# Mutating a helical minibinder against a pike cystatin domain protein

The binder covered a surface of the cystatin domain-containing protein from Esox lucius made up of one side of a helix, the strand beside it and nearby loops. The helix presented polar and charged side chains along with an aromatic ring, while the strand and loops contributed several hydrophobic residues.

Target sequence: MILDWKIAVSLLVMISNMLCAAQPGAPHDANMHDHDVQEALRYAVFEHNKETNDNYRLLVKVVKAQKQVVSGTLYIFTVKMVKAGCNIGDQNTICRILGSSVIAEPYLCTFDVWTQPWLNKIDFKSECKE

Starting binder, 82 residues: SKEKMIEILEELEKKVDEMSFDDLRLALQQDYDDEEVSLALAKVANAFDIVDQQAKEQGFSEEEQREAYKEILREFKEIIKQ

Co-folded model of the target and the binder:
Amino acid sequence: MILDWKIAVSLLVMISNMLCAAQPGAPHDANMHDHDVQEALRYAVFEHNKETNDNYRLLVKVVKAQKQVVSGTLYIFTVKMVKAGCNIGDQNTICRILGSSVIAEPYLCTFDVWTQPWLNKIDFKSECKE
Amino acid sequence: SKEKMIEILEELEKKVDEMSFDDLRLALQQDYDDEEVSLALAKVANAFDIVDQQAKEQGFSEEEQREAYKEILREFKEIIKQ
């Protein structure tokens, strides 16, 4: 098949214009009713607690939940967290329902959870303003 | 607003055996106009997540998980009434 120059230029222009569309889509709102969204959120909170490894960190509010199609799925959570009045690893039965009121003001975090299920791969990244 | 918190926890306790675990968690994540109520529900949700992790690690049955949820709701109601 012989490719005409005008056809080739037209295809190149269309490809160039679609590079913005071929990029990962912009993040969009995640549906909190979806099991995968809830599982990603639980994973993020669990990983955050492993990173801090001191007072138990409680999820108090999901300010924003987003999904993005990448190579896999990227979940982006903007959340309010608090420090509980009990330490991770304490054996006192869920610290008597996660303790007395915590001392510090709530702090904001962004949690990124990137899943590639066909690779059994989950990556976690957090950024918090304490 | 203590009365509202206790009312919500009582309704949840009655339905723990009927609702899926995902639906129970969604119920705890609803926004209420009362910040005290919302924080209380968040604490229960976090306690349920700890129970779920313990169940996974220790091999609790679904029935044992649901009994633990009910115990959490009962204990928290007692703390609130205090």

All structures and binding effects described here were computed, and none was measured. Each mutant was made from, and compared with, the best design so far, which I call the template. At first this was the starting binder.

1. A42L was predicted to reduce affinity for the target sharply. The alanine, on binder helix 3, lay against V60 on the target's strand. Leucine kept that contact and reached target L58, but farther along the helix A47 lost target I94 and I50 lost target L98. I suspect the helix sat too close to the strand to take a larger side chain without shifting.

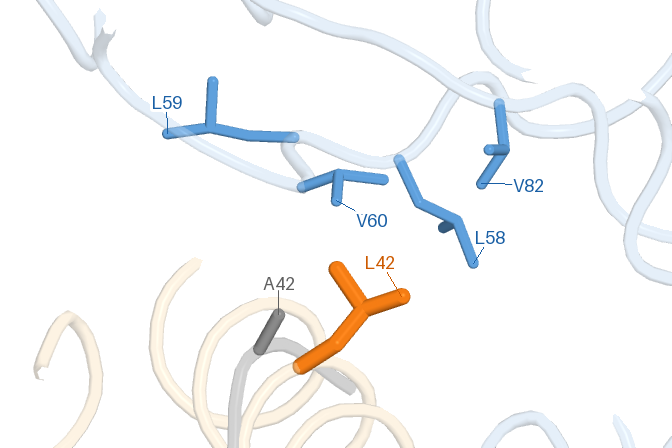
A42L beside target L58, L59, V60 and V82, with the old side chain in gray, the new one in orange and target residues in blue. These views use one predicted model apiece and draw its polar contacts as dashes; the description keeps to bonds found in a majority of the models.

2. The binder with L26Q/A47W was a much weaker predicted hit than the template. L26, on helix 2, had rested on target M32 and H33, and A47, on helix 3, on target I94. The mutant could not be placed reliably on the target, so there were no new contacts to interpret. Tryptophan may have been too large for the alanine's space, but this pair alone could not separate the two mutations.

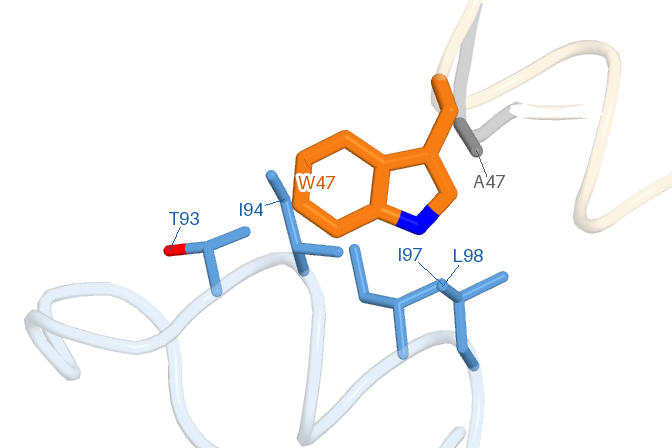
A47W with target T93, I94, I97 and L98.

3. Our model estimated that A42M/I50Y greatly diminished binding. M42 touched target L59 as well as V60. On the same helix, I50 had nestled among target Y56, I94 and L98, whereas the tyrosine lay against target R96, and the salt bridge from binder E75 to that arginine disappeared. Either mutation could have been responsible, though the result agreed with the idea that position 42 had little spare room.

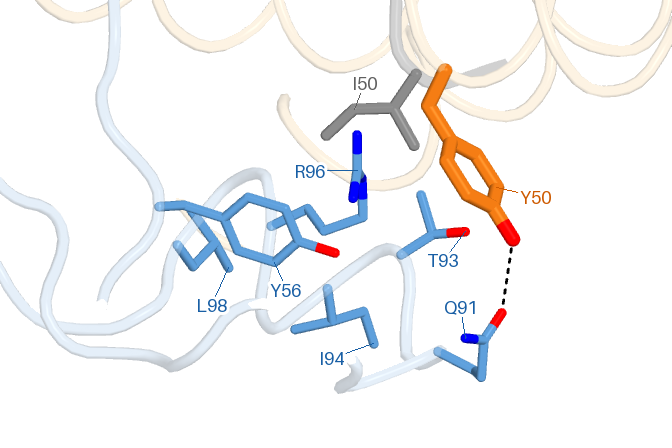
I50Y with target Y56, Q91, T93, I94, R96 and L98.

4. R25G was predicted to lower affinity. The arginine, on helix 2, sat near target R42, so removing it might have been expected to relieve charge repulsion. Glycine made no lasting contact. Binder L39 and K43 found target V102 and the backbone of S100, while I50 lost target L98 and E75 lost its salt bridge. Glycine tends to destabilize helices, which may have outweighed any electrostatic relief.

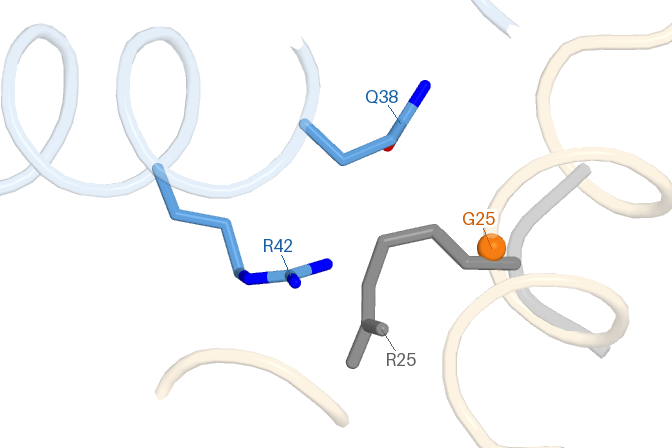
R25G with target Q38 and R42.

5. With E75M, the binder was a comparable hit to the template in the prediction. The glutamate, on helix 4, had paired with target R96 and leaned on I97. Methionine gave up both and settled against target T93. The salt bridge apparently contributed little net binding, as is common when water competes for both charges. The template stayed as it was.

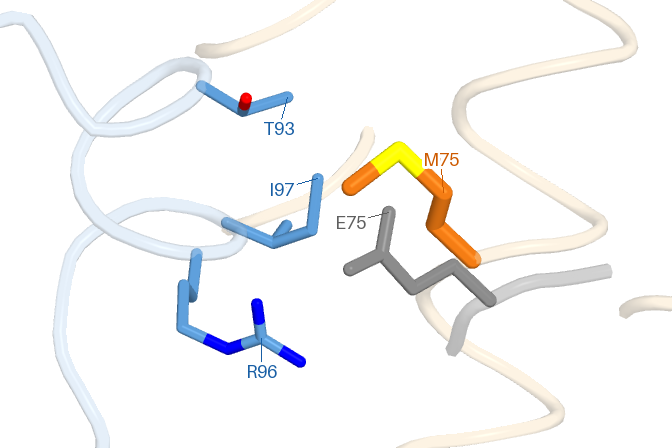
E75M with target T93, R96 and I97.

6. By the model's estimate, K43E diminished binding severely. This helix 3 lysine only grazed target L58 and the loop from I97 to S100, yet the mutant had no trustworthy bound arrangement. Such light contacts did not explain so large an effect. One possibility is that the loop's backbone carbonyls welcomed an ammonium group and repelled a carboxylate.

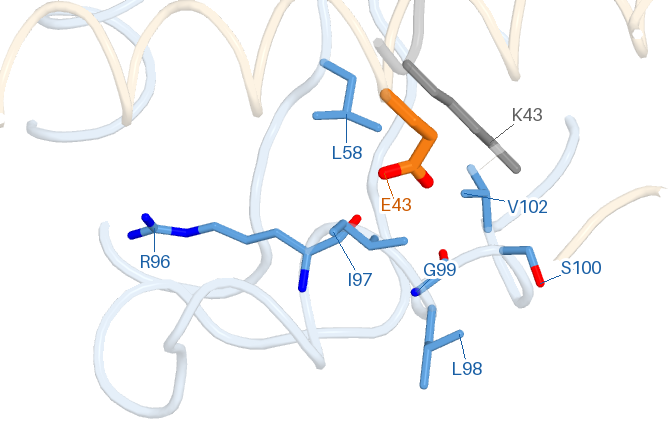
K43E with target L58, R96, I97, L98, G99, S100 and V102.

7. E75Q was predicted to preserve affinity. Glutamine, similar in shape to glutamate but uncharged, lost the salt bridge to target R96 and merely brushed T93 and I97, while binder L39 picked up target V102. As with methionine, the charge looked dispensable, but removing it brought no advantage and E75 was kept.

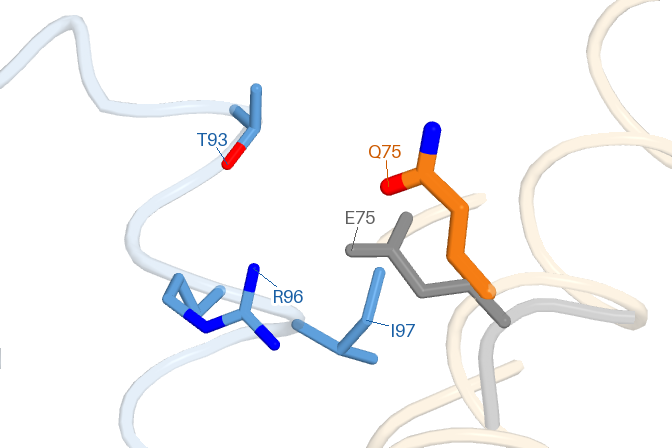
E75Q with target T93, R96 and I97.

8. The binder carrying N46F was a much stronger predicted hit than the template. The asparagine, in the middle of helix 3, had touched target L58 and hydrogen-bonded to the backbone of L59. Phenylalanine gave up that bond and lay among target V45, F46, Y56, L58, I94 and L98, bringing together contacts from the helix, strand and loops. Binder A47 and I50 lost some packing, while Q29, D31 and L39 gained contacts with target V62, K61 and V102, respectively. The likely explanation was that the ring filled a hydrophobic hollow that the small amide had left largely empty. This mutant became the template.

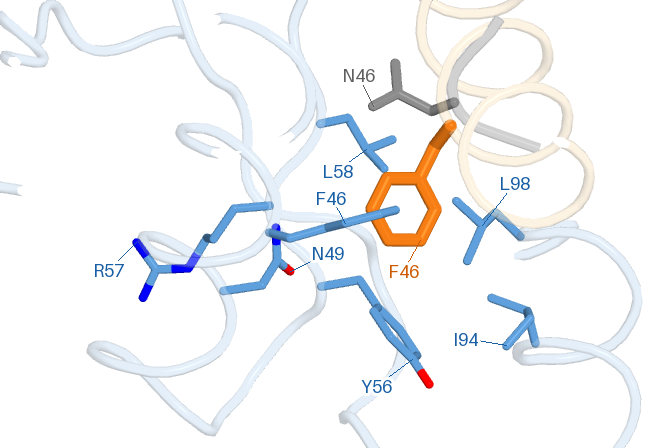
Binder N46F with target F46, N49, Y56, R57, L58, I94 and L98.

9. The model estimated that Q53R weakened binding. Both glutamine and arginine at this helix 3 position lay against target F46. In the mutant, however, binder D49 lost that ring, Q29 lost target V62, and D22 came near the like-charged target E39. An added positive charge in the neighborhood of target R42 may have been unwelcome, although the contacts showed no direct repulsion between them.

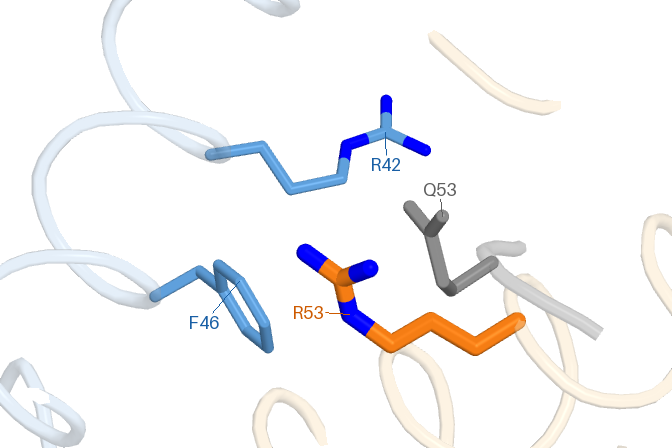
Q53R with target R42 and F46.

10. D49N was predicted to reduce affinity. Asparagine kept the aspartate's packing against target R42 and F46, and the only loss was the contact between binder Q29 and target V62. Since the two side chains are nearly the same shape, I inferred that a negative charge beside target R42 was useful, even without a steady salt bridge.

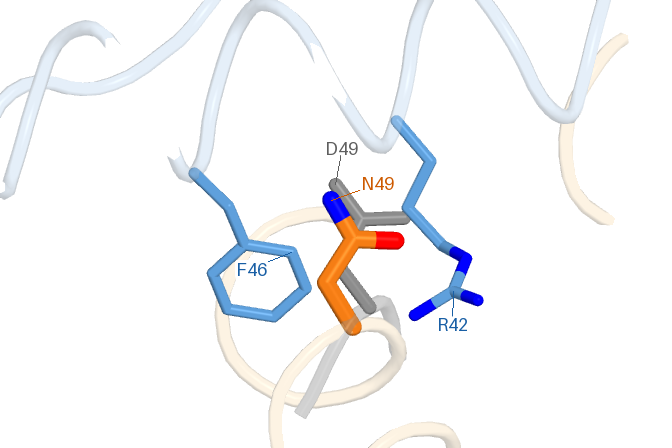
D49N with target R42 and F46.

11. The R25W binder came out as a weaker hit in the prediction. Where arginine had simply been near target R42, tryptophan spread over target Q38, L41, R42 and L59. Binder D22 gained a backbone hydrogen bond to target Q38, and D49 exchanged packing on R42 for a salt bridge. Against that, Q29 lost its hydrogen bond to target Q38 and its contact with V62. The ring seemed to gain its surface at the expense of a neighbor.

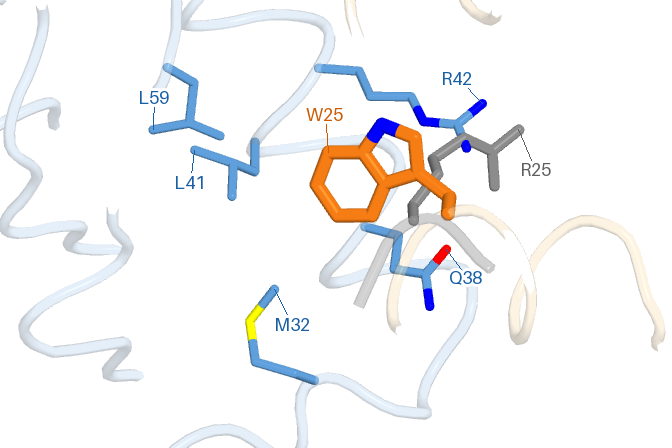
R25W with target M32, Q38, L41, R42 and L59.

12. Our model estimated that R25W/F60L also diminished binding. Position 60, in a binder loop, stayed clear of the target with either side chain. The tryptophan made the same contacts as before, Q29 again lost target Q38 and V62, and D31 stopped packing against target K61. The distant mutation evidently did not compensate for the tryptophan.

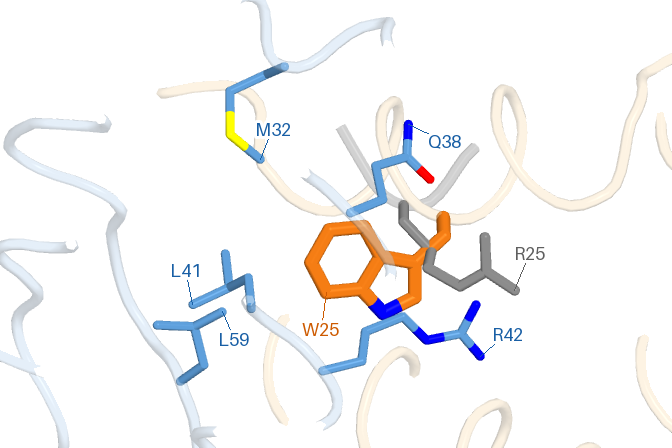
R25W from the R25W/F60L mutant, with target M32, Q38, L41, R42 and L59.

13. R25W/A68G was predicted to lower affinity. Position 68, on helix 4, made no sustained target contact before or after. This time the tryptophan touched only target Q38 and R42, and D49 formed a salt bridge with R42 but lost its packing on target R42 and F46. Q29 lost target V62 but kept its hydrogen bond and the mutant still fell behind, so breaking that bond could not be the whole explanation for R25W.

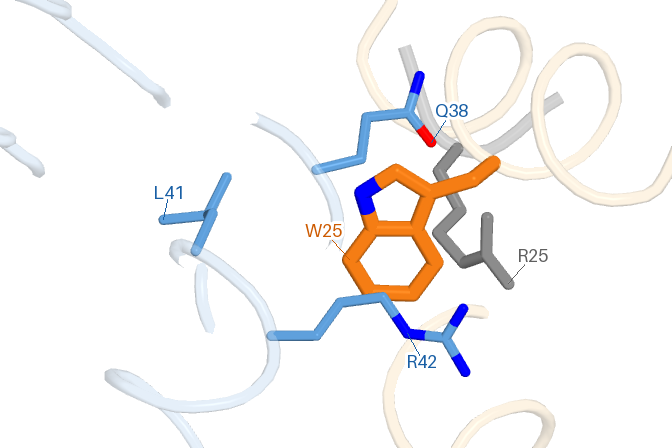
R25W from the R25W/A68G mutant, with target Q38, L41 and R42.

14. The binder with D31A/Y32M was a stronger predicted hit than the template. At this end of helix 2, D31 had packed against target K61 and formed a salt bridge with it, while Y32 had no steady partner. Alanine withdrew from the interface, binder D33 took over the salt bridge, and the new methionine reached target V60. Binder R25 also moved away from target R42, and Q29 lost target V62. Adding hydrophobic contact on the strand while keeping the lysine paired plausibly explained the gain, but neither mutation was tested alone. Both were carried forward with N46F in the new template.

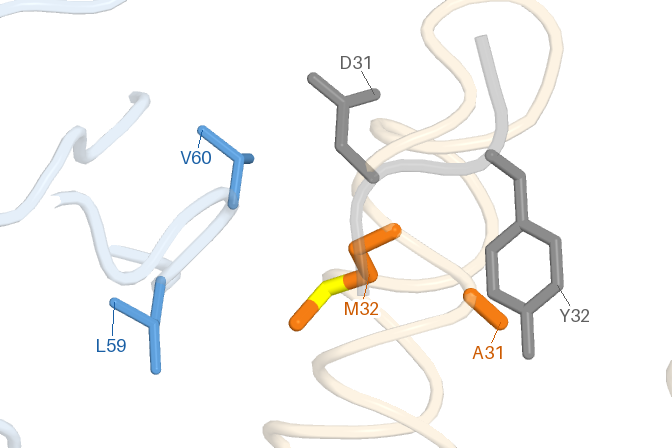
D31A/Y32M with target L59 and V60, the old binder superimposed on the new pose.

15. D22Y/Q29E, by the model's estimate, greatly diminished binding. On helix 2, D22 had hydrogen-bonded to target H35 and touched H35 and Q38. Tyrosine reached further, packing on target H33, D34, H35 and Q38 and bonding to the backbone of H33 through H35, while E29 kept the glutamine's bond to target Q38. Elsewhere, D49 gained a salt bridge to target R42, but R25 returned to that arginine's vicinity, and binder L26, D33 and F46 lost target M32, K61 and V45, respectively. The binder may have been pulled out of its favored seating, though by which mutation was unclear.

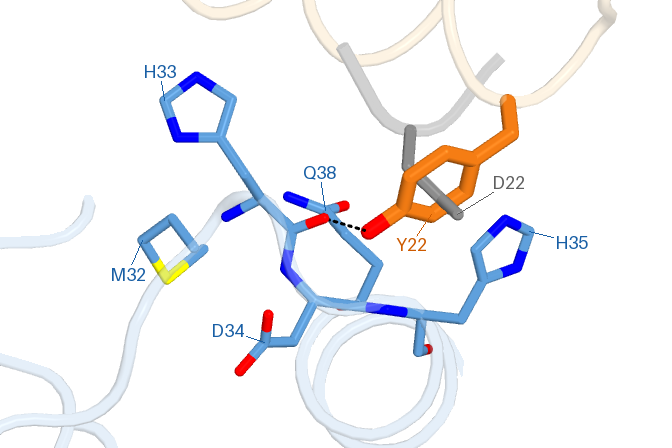
D22Y with target M32, H33, D34, H35 and Q38.

16. L26Q was predicted to leave affinity about the same. Glutamine lay against target M32 and H33 just as leucine had. Binder D23 gained a hydrogen bond to target H33, and K43 lost one to the backbone of target L98. This site apparently did not need a hydrophobic side chain. That pointed to A47W as the likelier cause of the loss in mutant 2, although the template had changed since then. L26 was retained.

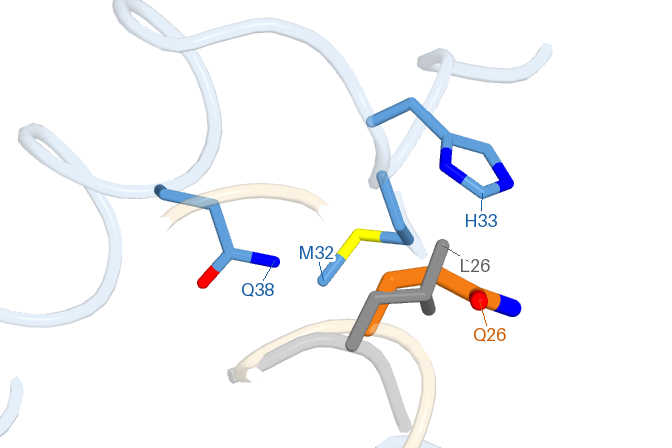
L26Q with target M32, H33 and Q38.

17. R25W, made on the current template, gave a much weaker predicted hit. Here the arginine only skimmed target Q38, and the tryptophan packed on target R42. Binder D52 gained a salt bridge to R42, but D22, L39 and F46 lost packing on target Q38, V82 and V45, respectively. As in the other tryptophan mutants, the ring's contacts came with losses elsewhere, suggesting that it disturbed the overall fit.

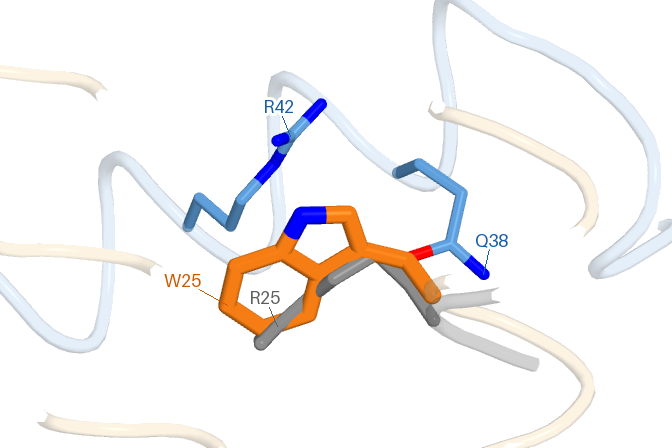
R25W on the N46F/D31A/Y32M template, with target Q38 and R42.

The best design was therefore mutant 14, which carried D31A/Y32M/N46F. It was predicted to bind far better than the starting binder, and its interface was modelled with confidence.

Final sequence: SKEKMIEILEELEKKVDEMSFDDLRLALQQAMDDEEVSLALAKVAFAFDIVDQQAKEQGFSEEEQREAYKEILREFKEIIKQ

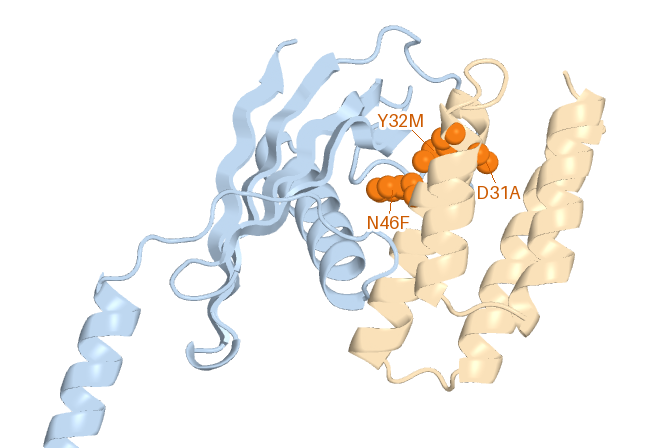
The final complex, with the target in pale blue, the binder in pale orange and the side chains that differ from the start as orange spheres.

Above all, the predictions favored an aromatic side chain at binder position 46, filling the hollow lined by target V45, Y56, L58 and L98. Around it they favored a close hydrophobic fit, with a small alanine at 42 and methionine at 32 (introduced together with A31) on target V60. The final model also had binder L39 on target V82 and V102, and I50 on target F46 and I94. Among the polar positions, the predictions preferred lysine at 43 beside the target's L98 loop, and aspartate at 49 and glutamine at 53 beside target R42. Binder D22, Q29 and D33 partnered target H35, Q38 and K61, respectively. Position 26 tolerated glutamine, and position 75 did not need its charge.

The predictions went against enlarging position 42, reversing the charge at 43, neutralizing 49, placing arginine at 53, and replacing R25 with glycine or tryptophan. Large aromatics at 22, 47 and 50 also fared badly, though each was tested only alongside another mutation. On this surface, added bulk was favored where it appeared to fill an existing hollow, and new contacts on the rim were no guarantee of better predicted binding.